Editing a nanobody against a Micrococcales helix-turn-helix protein

The target is a helix-turn-helix protein from Micrococcales.

Target sequence, possibly one domain of the protein: MARSRVSDADREFGQHLGEYLRDVRTSAKLSAQQVAEASSLSIDTVRSIETGRIKAPSFFTVAHIASALGLGLDQIRDAIEVRQAGRRS

Starting nanobody, numbered sequentially along the chain: QVQLQESGGGLVQAGGSLRLSCAASGRISSINNTAWFRQTPGKEREFVAAIITRNGKALYADSVKGRLTISRGNAKNTVSLQMNVLKPDDTAVYYCAALDVSRNFQYWYWGQGTQVTVSS

Predicted complex (target, then binder):
């Protein structure tokens, strides 16, 4: 069993999560500050998740950002899976 | 496939109030949020407020906090913008817009706009 694949998958997941959240936020014309306030997170946390600097943010953090953006968690998972499939091919 | 119809615009004195309404029809089940934008001649459209379809959460631009309130309307598939303590700077064309969000794309549907004019 290849343990490095689990670690690589975690890095890819965090990067794709951040990209998707940023895409939705910017498309919605919302600032990072507005999302931070609506999610009760610091603006630095929102930015760090969007850039992928936080590779595996907590469920709590993701759920609050999702709520602020109007996203379902299954919707986020599906979007990440599409992005991961595109990168591997 | 989503149509948006604004109403409630008009002329009002400074300090007055107006209530804008936006009715959505068509394939609205995928709409993530409904928002109001405004535009004055020569400037880009400015975000005013949004309401999230899934949970009713409202988000506001700093310039309108405390004076404007976005909410779900009484009629089915409507969103309202209550505008209080209006200032001449609030004069603009107000657009209702709806954001469709999918895993692969984000797309805005737009209404035709309604004029709000605030006289001093």
């Amino acid at each position: 069993m290849a343990r490095s694949r689990v670690s690589d998958a975690d890095r890819e997941f965090g990067q794709h999560l951040g990209e998707y959240l940023r895409d939705v936020r910017t498309s919605a014309k919302l600032s990072a500050q507005q999302v931070a306030e609506a999610s009760s997170l610091s603006i630095d946390t929102v930015r760090s998740i969007e850039t992928g600097r936080i590779k595996a943010p907590s469920f709590f953090t993701v759920a609050h950002i999702a709520s602020a953006l109007g996203l379902g968690l299954d919707q986020i998972r599906d979007a990440i899976e599409v992005r991961q499939a595109g990168r591997r091919s | 496939q989503v149509q948006l119809q604004e109403s409630g615009g008009g002329l009002v004195q400074a300090g007055g109030s107006l209530r804008l309404s936006c009715a959505a029809s068509g394939r609205i089940s995928s709409i993530n949020n409904t928002a109001w934008f405004r535009q004055t001649p020569g400037k880009e459209r400015e975000f005013v407020a949004a309401i999230i379809t899934r949970n009713g959460k409202a988000l506001y631009a700093d310039s309108v906090k405390g004076r404007l309130t976005i909410s779900r309307g009484n009629a089915k598939n409507t969103v309202s913008l209550q505008m209080n303590v209006l200032k001449p700077d609030d004069t603009a064309v107000y657009y209702c817009a709806a954001l469709d969000v999918s895993r692969n794309f984000q797309y805005w549907y737009w209404g035709q706009g309604t004029q709000v004019t605030v006289s001093s």

All structures and binding effects described here are computed rather than measured.

The first variant makes the edit Q106F in the nanobody's CDR3, and predicted binding improves. The glutamine hydrogen-bonds to target S27 and rests against it. Phenylalanine gives up that bond but lies across target D23, V24 and S27, which share one face of a helix. Covering this surface with a broad ring seems to be worth more than the polar contact. Nearby, the backbone of binder R103 gains a hydrogen bond to target Y20 and binder N104 gains one to target R83, while binder N32 loses its packing against target G70. This variant becomes the current lead.

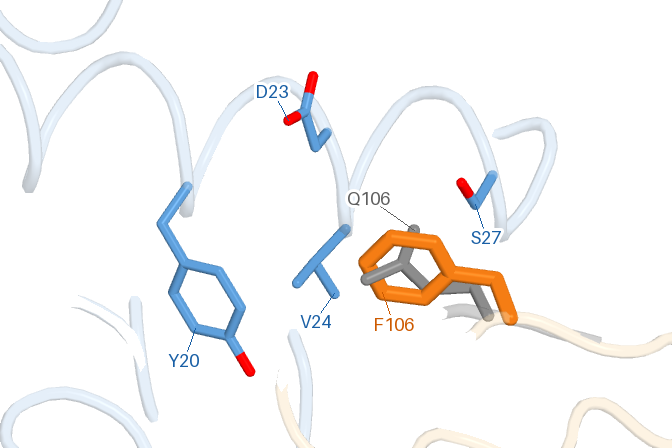
Q106F is shown with target Y20, D23, V24 and S27, with the old side chain in gray, the new one in orange and target residues in blue. Only one of the repeated predictions is pictured each time, with dashes for its possible hydrogen bonds; the text counts only contacts that most of the models share.

With I52H in CDR2, predicted binding is greatly reduced. The isoleucine sits against target G70, in a loop just past a helix, whereas the histidine variant cannot be placed reliably on the target. Glycine has no side chain, so the binder meets the target's backbone directly here, and a rigid, polar ring may fit that spot poorly. The current lead keeps I52.

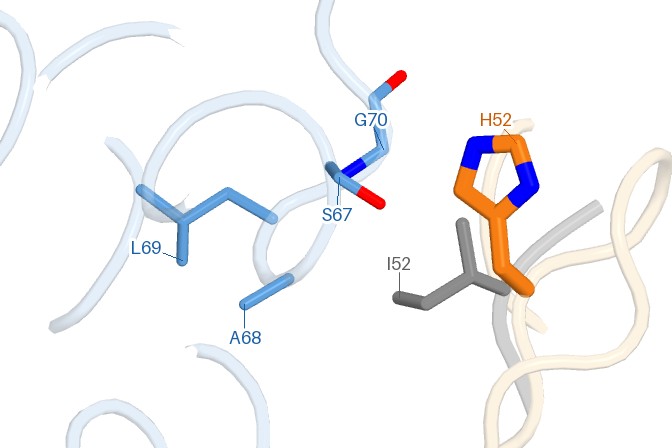
I52H is laid onto the earlier design's pose, beside target S67, A68, L69 and G70.

R54H, also in CDR2, sharply reduces predicted binding. Arginine donates a hydrogen bond to the backbone of target G70 and lies against L71. Histidine still touches G70 but makes neither of those interactions, which suggests that it is too short to follow the target loop. The edit is dropped.

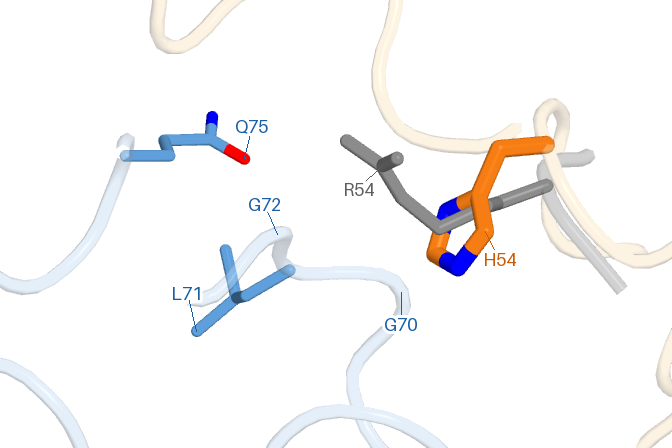
R54H is shown beside target G70, L71, G72 and Q75.

Back in CDR3, F106Y leaves predicted binding essentially unchanged. Tyrosine covers target D23, V24 and S27 just as phenylalanine does, and its hydroxyl picks up no hydrogen bond. The aromatic ring they share appears to do the work. F106 stays in the current lead.

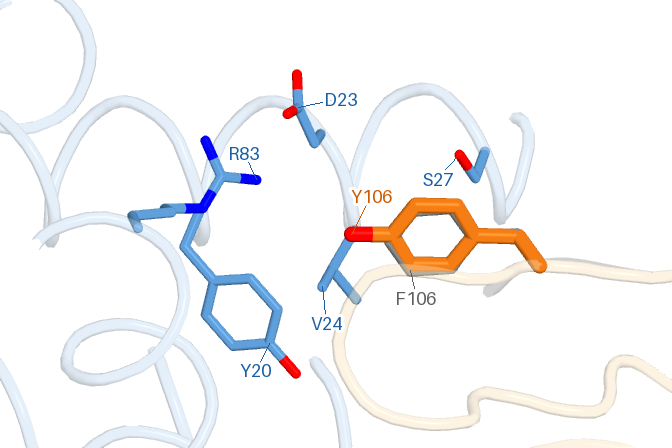
F106Y is shown with target Y20, D23, V24, S27 and R83.

The CDR3 edit R103K makes no real difference to predicted binding. The arginine leans on target D78 and A79 and bonds through its backbone to target Y20, while the lysine holds no lasting contact with the target. Since those interactions vanish at little cost, they probably contribute little. The edit is not carried forward.

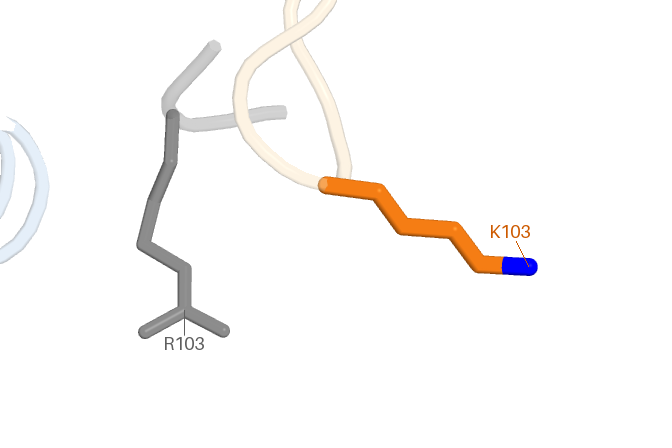
R103K is shown with the old binder laid onto the new pose and no target residue close enough to draw.

The next variant pairs N33K in CDR1 with L99T in CDR3, and predicted binding falls steeply. In the current lead, both positions face target A28: L99 sits against it and N33 only grazes it. The variant has no dependable modelled complex. Replacing leucine with a shorter, more polar threonine could remove a useful hydrophobic contact, or the lysine could be hard to accommodate, but the two effects cannot be separated. Neither edit is kept.

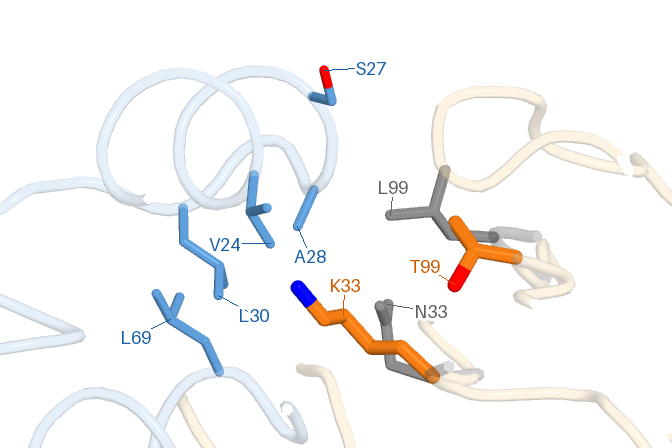
N33K and L99T are laid onto the earlier design's pose, near target V24, S27, A28, L30 and L69.

Combining R54T in CDR2 with V101S in CDR3 greatly reduces predicted binding. Before the edits, binder R54 engages target G70 and L71, and binder V101 lightly brushes target Y20 and Q75. Afterward, the nanobody's placement is uncertain. Losing the arginine's reach would fit the result for R54H, though the small, polar serine may also play a part. The current lead stays as it is.

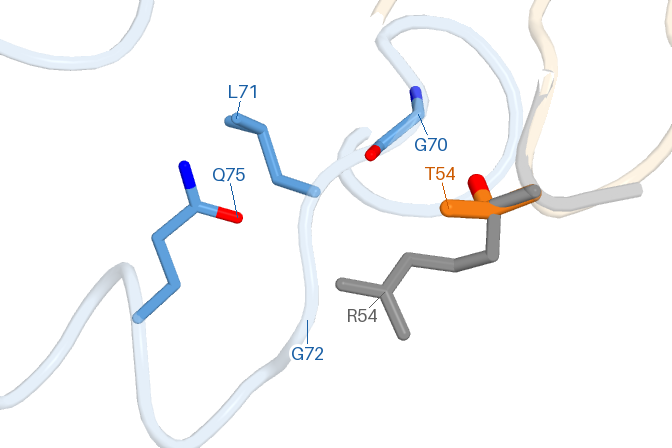
R54T is laid onto the earlier design's pose, beside target G70, L71, G72 and Q75.

With F106V in CDR3, predicted binding drops by a wide margin. Valine still meets target V24 and S27 but no longer reaches D23. Other contacts go too: the hydrogen bonds from binder R54 to target G70 and from binder R103 to target Y20, and the contact of binder L59 with target Q34. A small branched side chain apparently covers too little of the helix to keep the nanobody seated the same way, and F106 is retained.

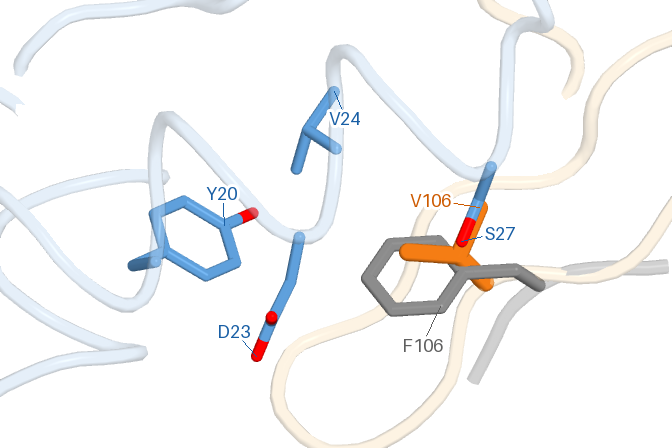
F106V is shown against target Y20, D23, V24 and S27.

F106L, at the same position, strongly reduces predicted binding. Leucine reaches target D23 and V24 but misses S27. Binder N32 gains a hydrogen bond to the backbone of target G70 and binder F47 meets target K29, yet binder L59 loses target Q34 and A38, and the bond from binder R103 to target Y20 disappears. Hydrophobicity alone seems insufficient at 106. Of the residues tried, only the flat aromatics span D23, V24 and S27 together, and the current lead keeps its phenylalanine.

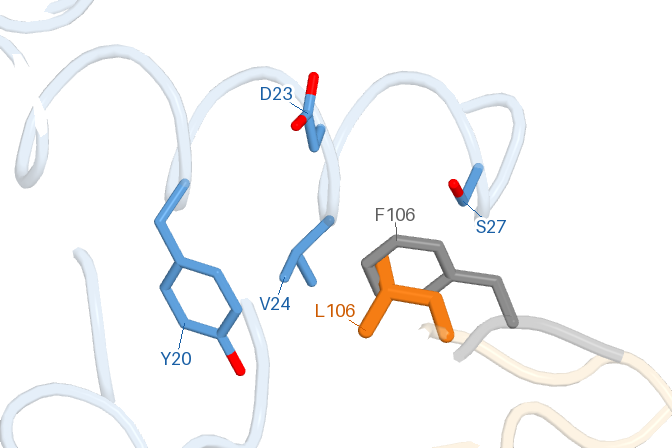
F106L is shown against target Y20, D23, V24 and S27.

Further along CDR3, W108N leaves predicted binding much reduced. Tryptophan does two jobs where the target helix runs into a loop: it hydrogen-bonds to the backbone of S27 and covers A28 and K29. The asparagine variant yields no trustworthy binding arrangement. Asparagine can also donate a hydrogen bond, so the likely problem is the loss of the large ring's surface and reach. W108 stays.

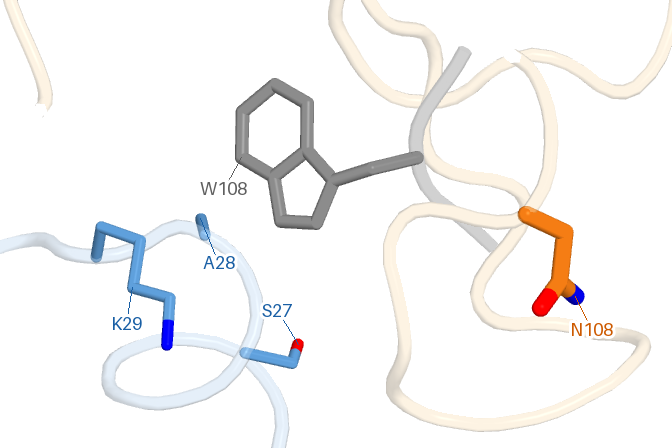
W108N is shown with target S27, A28 and K29.

N33R in CDR1 and V101I in CDR3 come together, and predicted binding is improved. Where the asparagine only grazes target A28, arginine rests against it and hydrogen-bonds to the backbone of target L69, linking the two stretches of the target that form the site. Isoleucine, like valine, only skims target Y20 and Q75, and now L71 as well.

The surrounding contacts shift too. Binder N32 gains a hydrogen bond to the backbone of target G70, while binder R54 trades its own bond there for packing against G70 and G72. Binder F47 loses target L30, and binder N55 loses its bond to the side chain of target S67. The bridge made by R33 is a plausible source of the gain, but neither edit is tested alone. Both enter the current lead.

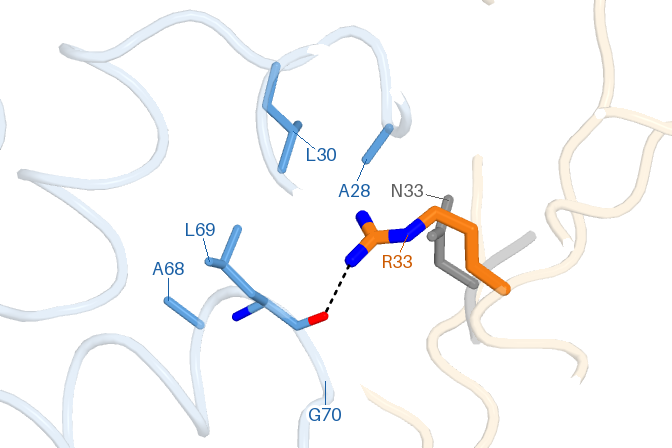
N33R is shown among target A28, L30, A68, L69 and G70.

R54S in CDR2 reduces predicted binding. The arginine now runs along target G70, L71 and G72, whereas serine makes only glancing contact with G70. A new contact between binder I101 and target V24 does not make up the difference. As with histidine and threonine, the replacement seems too short for this loop, and R54 is kept.

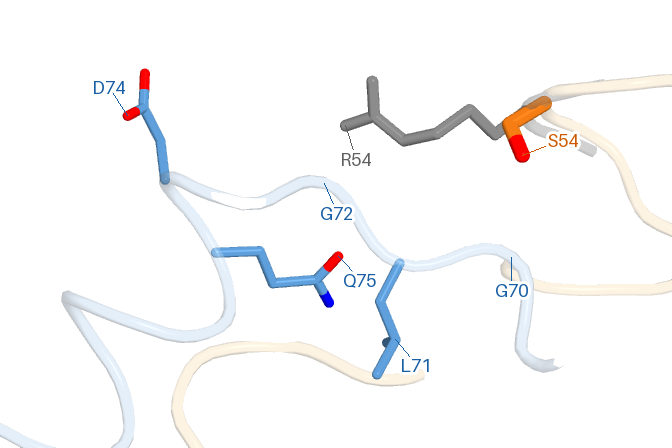
R54S is shown beside target G70, L71, G72, D74 and Q75.

With two CDR2 edits, I52L and N55F, predicted binding is reduced. Leucine exchanges the isoleucine's close contact with target G70 for faint ones with S67, A68 and G70. Phenylalanine lies against target S67, G70 and L71, but its ring cannot make the asparagine's hydrogen bond to the S67 backbone. Binder R54 does gain a salt bridge to target D74 and a hydrogen bond to Q75. A looser fit at 52, the missing bond at 55, or both may outweigh these additions, and the pair is set aside.

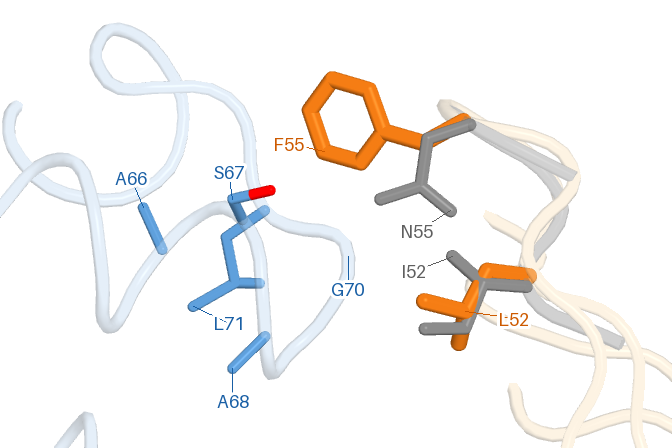
N55F and I52L are shown with target A66, S67, A68, G70 and L71.

In CDR1, N32R brings a large reduction in predicted binding. The asparagine hydrogen-bonds to the backbone of target L69 and G70, and with arginine there is no reliable model of the complex. A short amide probably suits this close approach, where a long charged chain may lack room. N32 remains in the current lead.

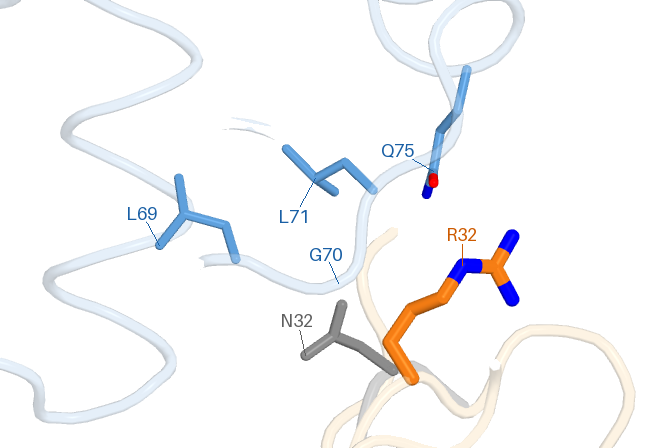
N32R is laid onto the earlier design's pose, near target L69, G70, L71 and Q75.

The single CDR2 edit N55Y reduces predicted binding. Tyrosine rests on target S67 and G70 and hydrogen-bonds to the backbone of L71, but the asparagine's bond to the S67 backbone is gone. Both aromatic replacements lose that bond, which suggests that a small, well-placed polar group matters more here than added surface. The edit is not kept.

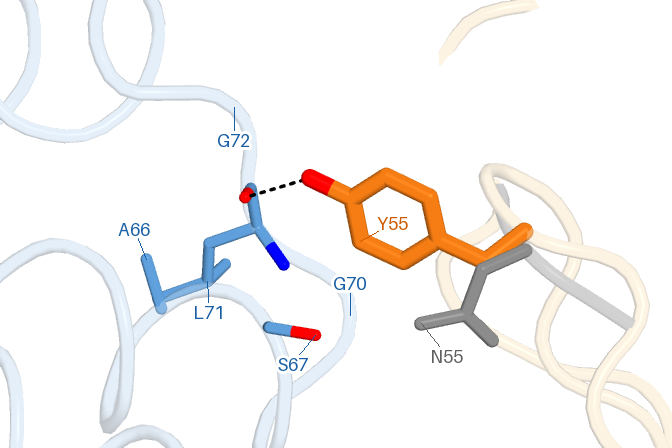
N55Y is shown with target A66, S67, G70, L71 and G72.

I52H is tried again, now with R33 and I101 present, and predicted binding is once more greatly reduced. Isoleucine sits against target G70, while the histidine variant has no well-defined position on the target. The same result in two backgrounds points to a local mismatch, and I52 stays.

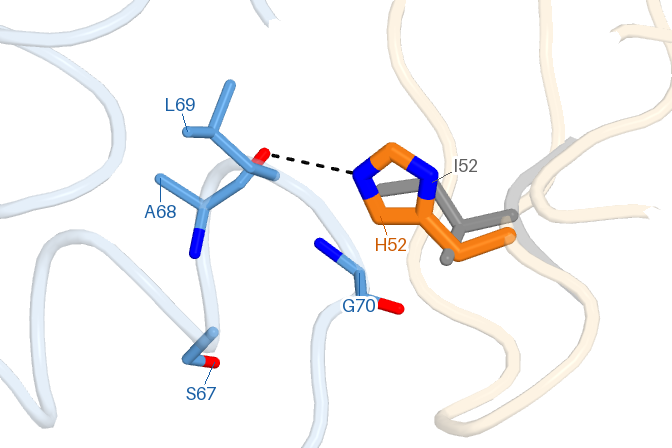
I52H is shown beside target S67, A68, L69 and G70.

R103G in CDR3 improves predicted binding. In the current lead, the arginine has no persistent contact with the target, and glycine only brushes target Y20 and A79. Nearby, binder I101 gains a contact with target V24. The contacts at 103 do not themselves explain the gain. Lysine, another long charged residue, made no difference earlier, so removing the side chain altogether may be what lets CDR3 settle against the helix. The edit is kept.

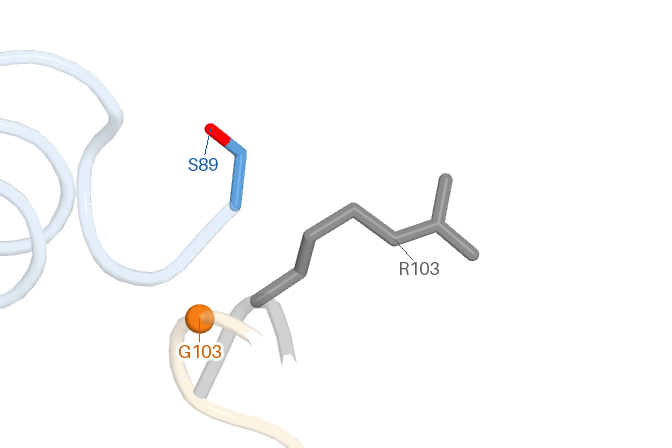
R103G is shown with target S89.

That variant is the best design overall. It carries N33R, V101I, R103G and Q106F, its interface is modelled with confidence, and its predicted binding is greatly improved over the starting nanobody.

Final sequence: QVQLQESGGGLVQAGGSLRLSCAASGRISSINRTAWFRQTPGKEREFVAAIITRNGKALYADSVKGRLTISRGNAKNTVSLQMNVLKPDDTAVYYCAALDISGNFFYWYWGQGTQVTVSS

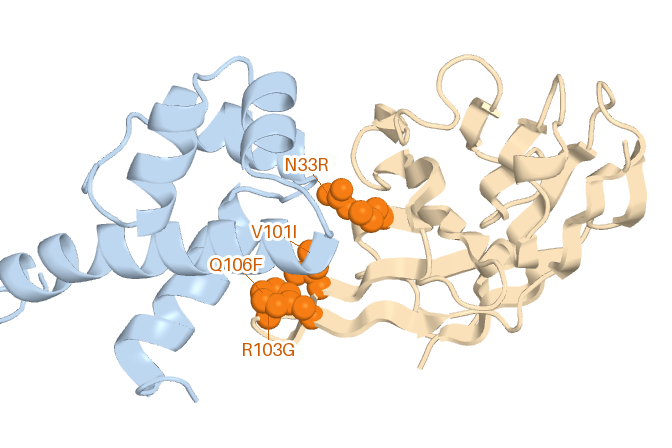
The whole final complex is shown with the target in pale blue, the binder in pale orange and the side chains that differ from the start as orange spheres.

Against this target, the predictions favor a binder that covers one helix with large rings and meets the neighboring loop's backbone with hydrogen bonds. On the helix side, they favor phenylalanine or tyrosine at binder position 106, over target D23, V24 and S27, and tryptophan at 108, over target S27 to K29. Binder L99 and I101 add hydrophobic contacts, though neither is tested alone. Binder F37 against target K29, K57 bonding to target S67 and N104 bonding to target A79 and R83 also appear in the final model, but are never varied.

Along target S67 to G72, the predictions favor short asparagines at binder positions 32 and 55 for backbone hydrogen bonds, isoleucine at 52, and a long arginine at 54. Arginine at 33, favored together with I101, bridges the two patches, and glycine is preferred at 103, where a long side chain seems to add little. They disfavor nonaromatic residues at 106, a small polar residue at 108, histidine at 52, shorter side chains at 54, and bulky replacements at 32 or 55, even where the replacement makes new contacts.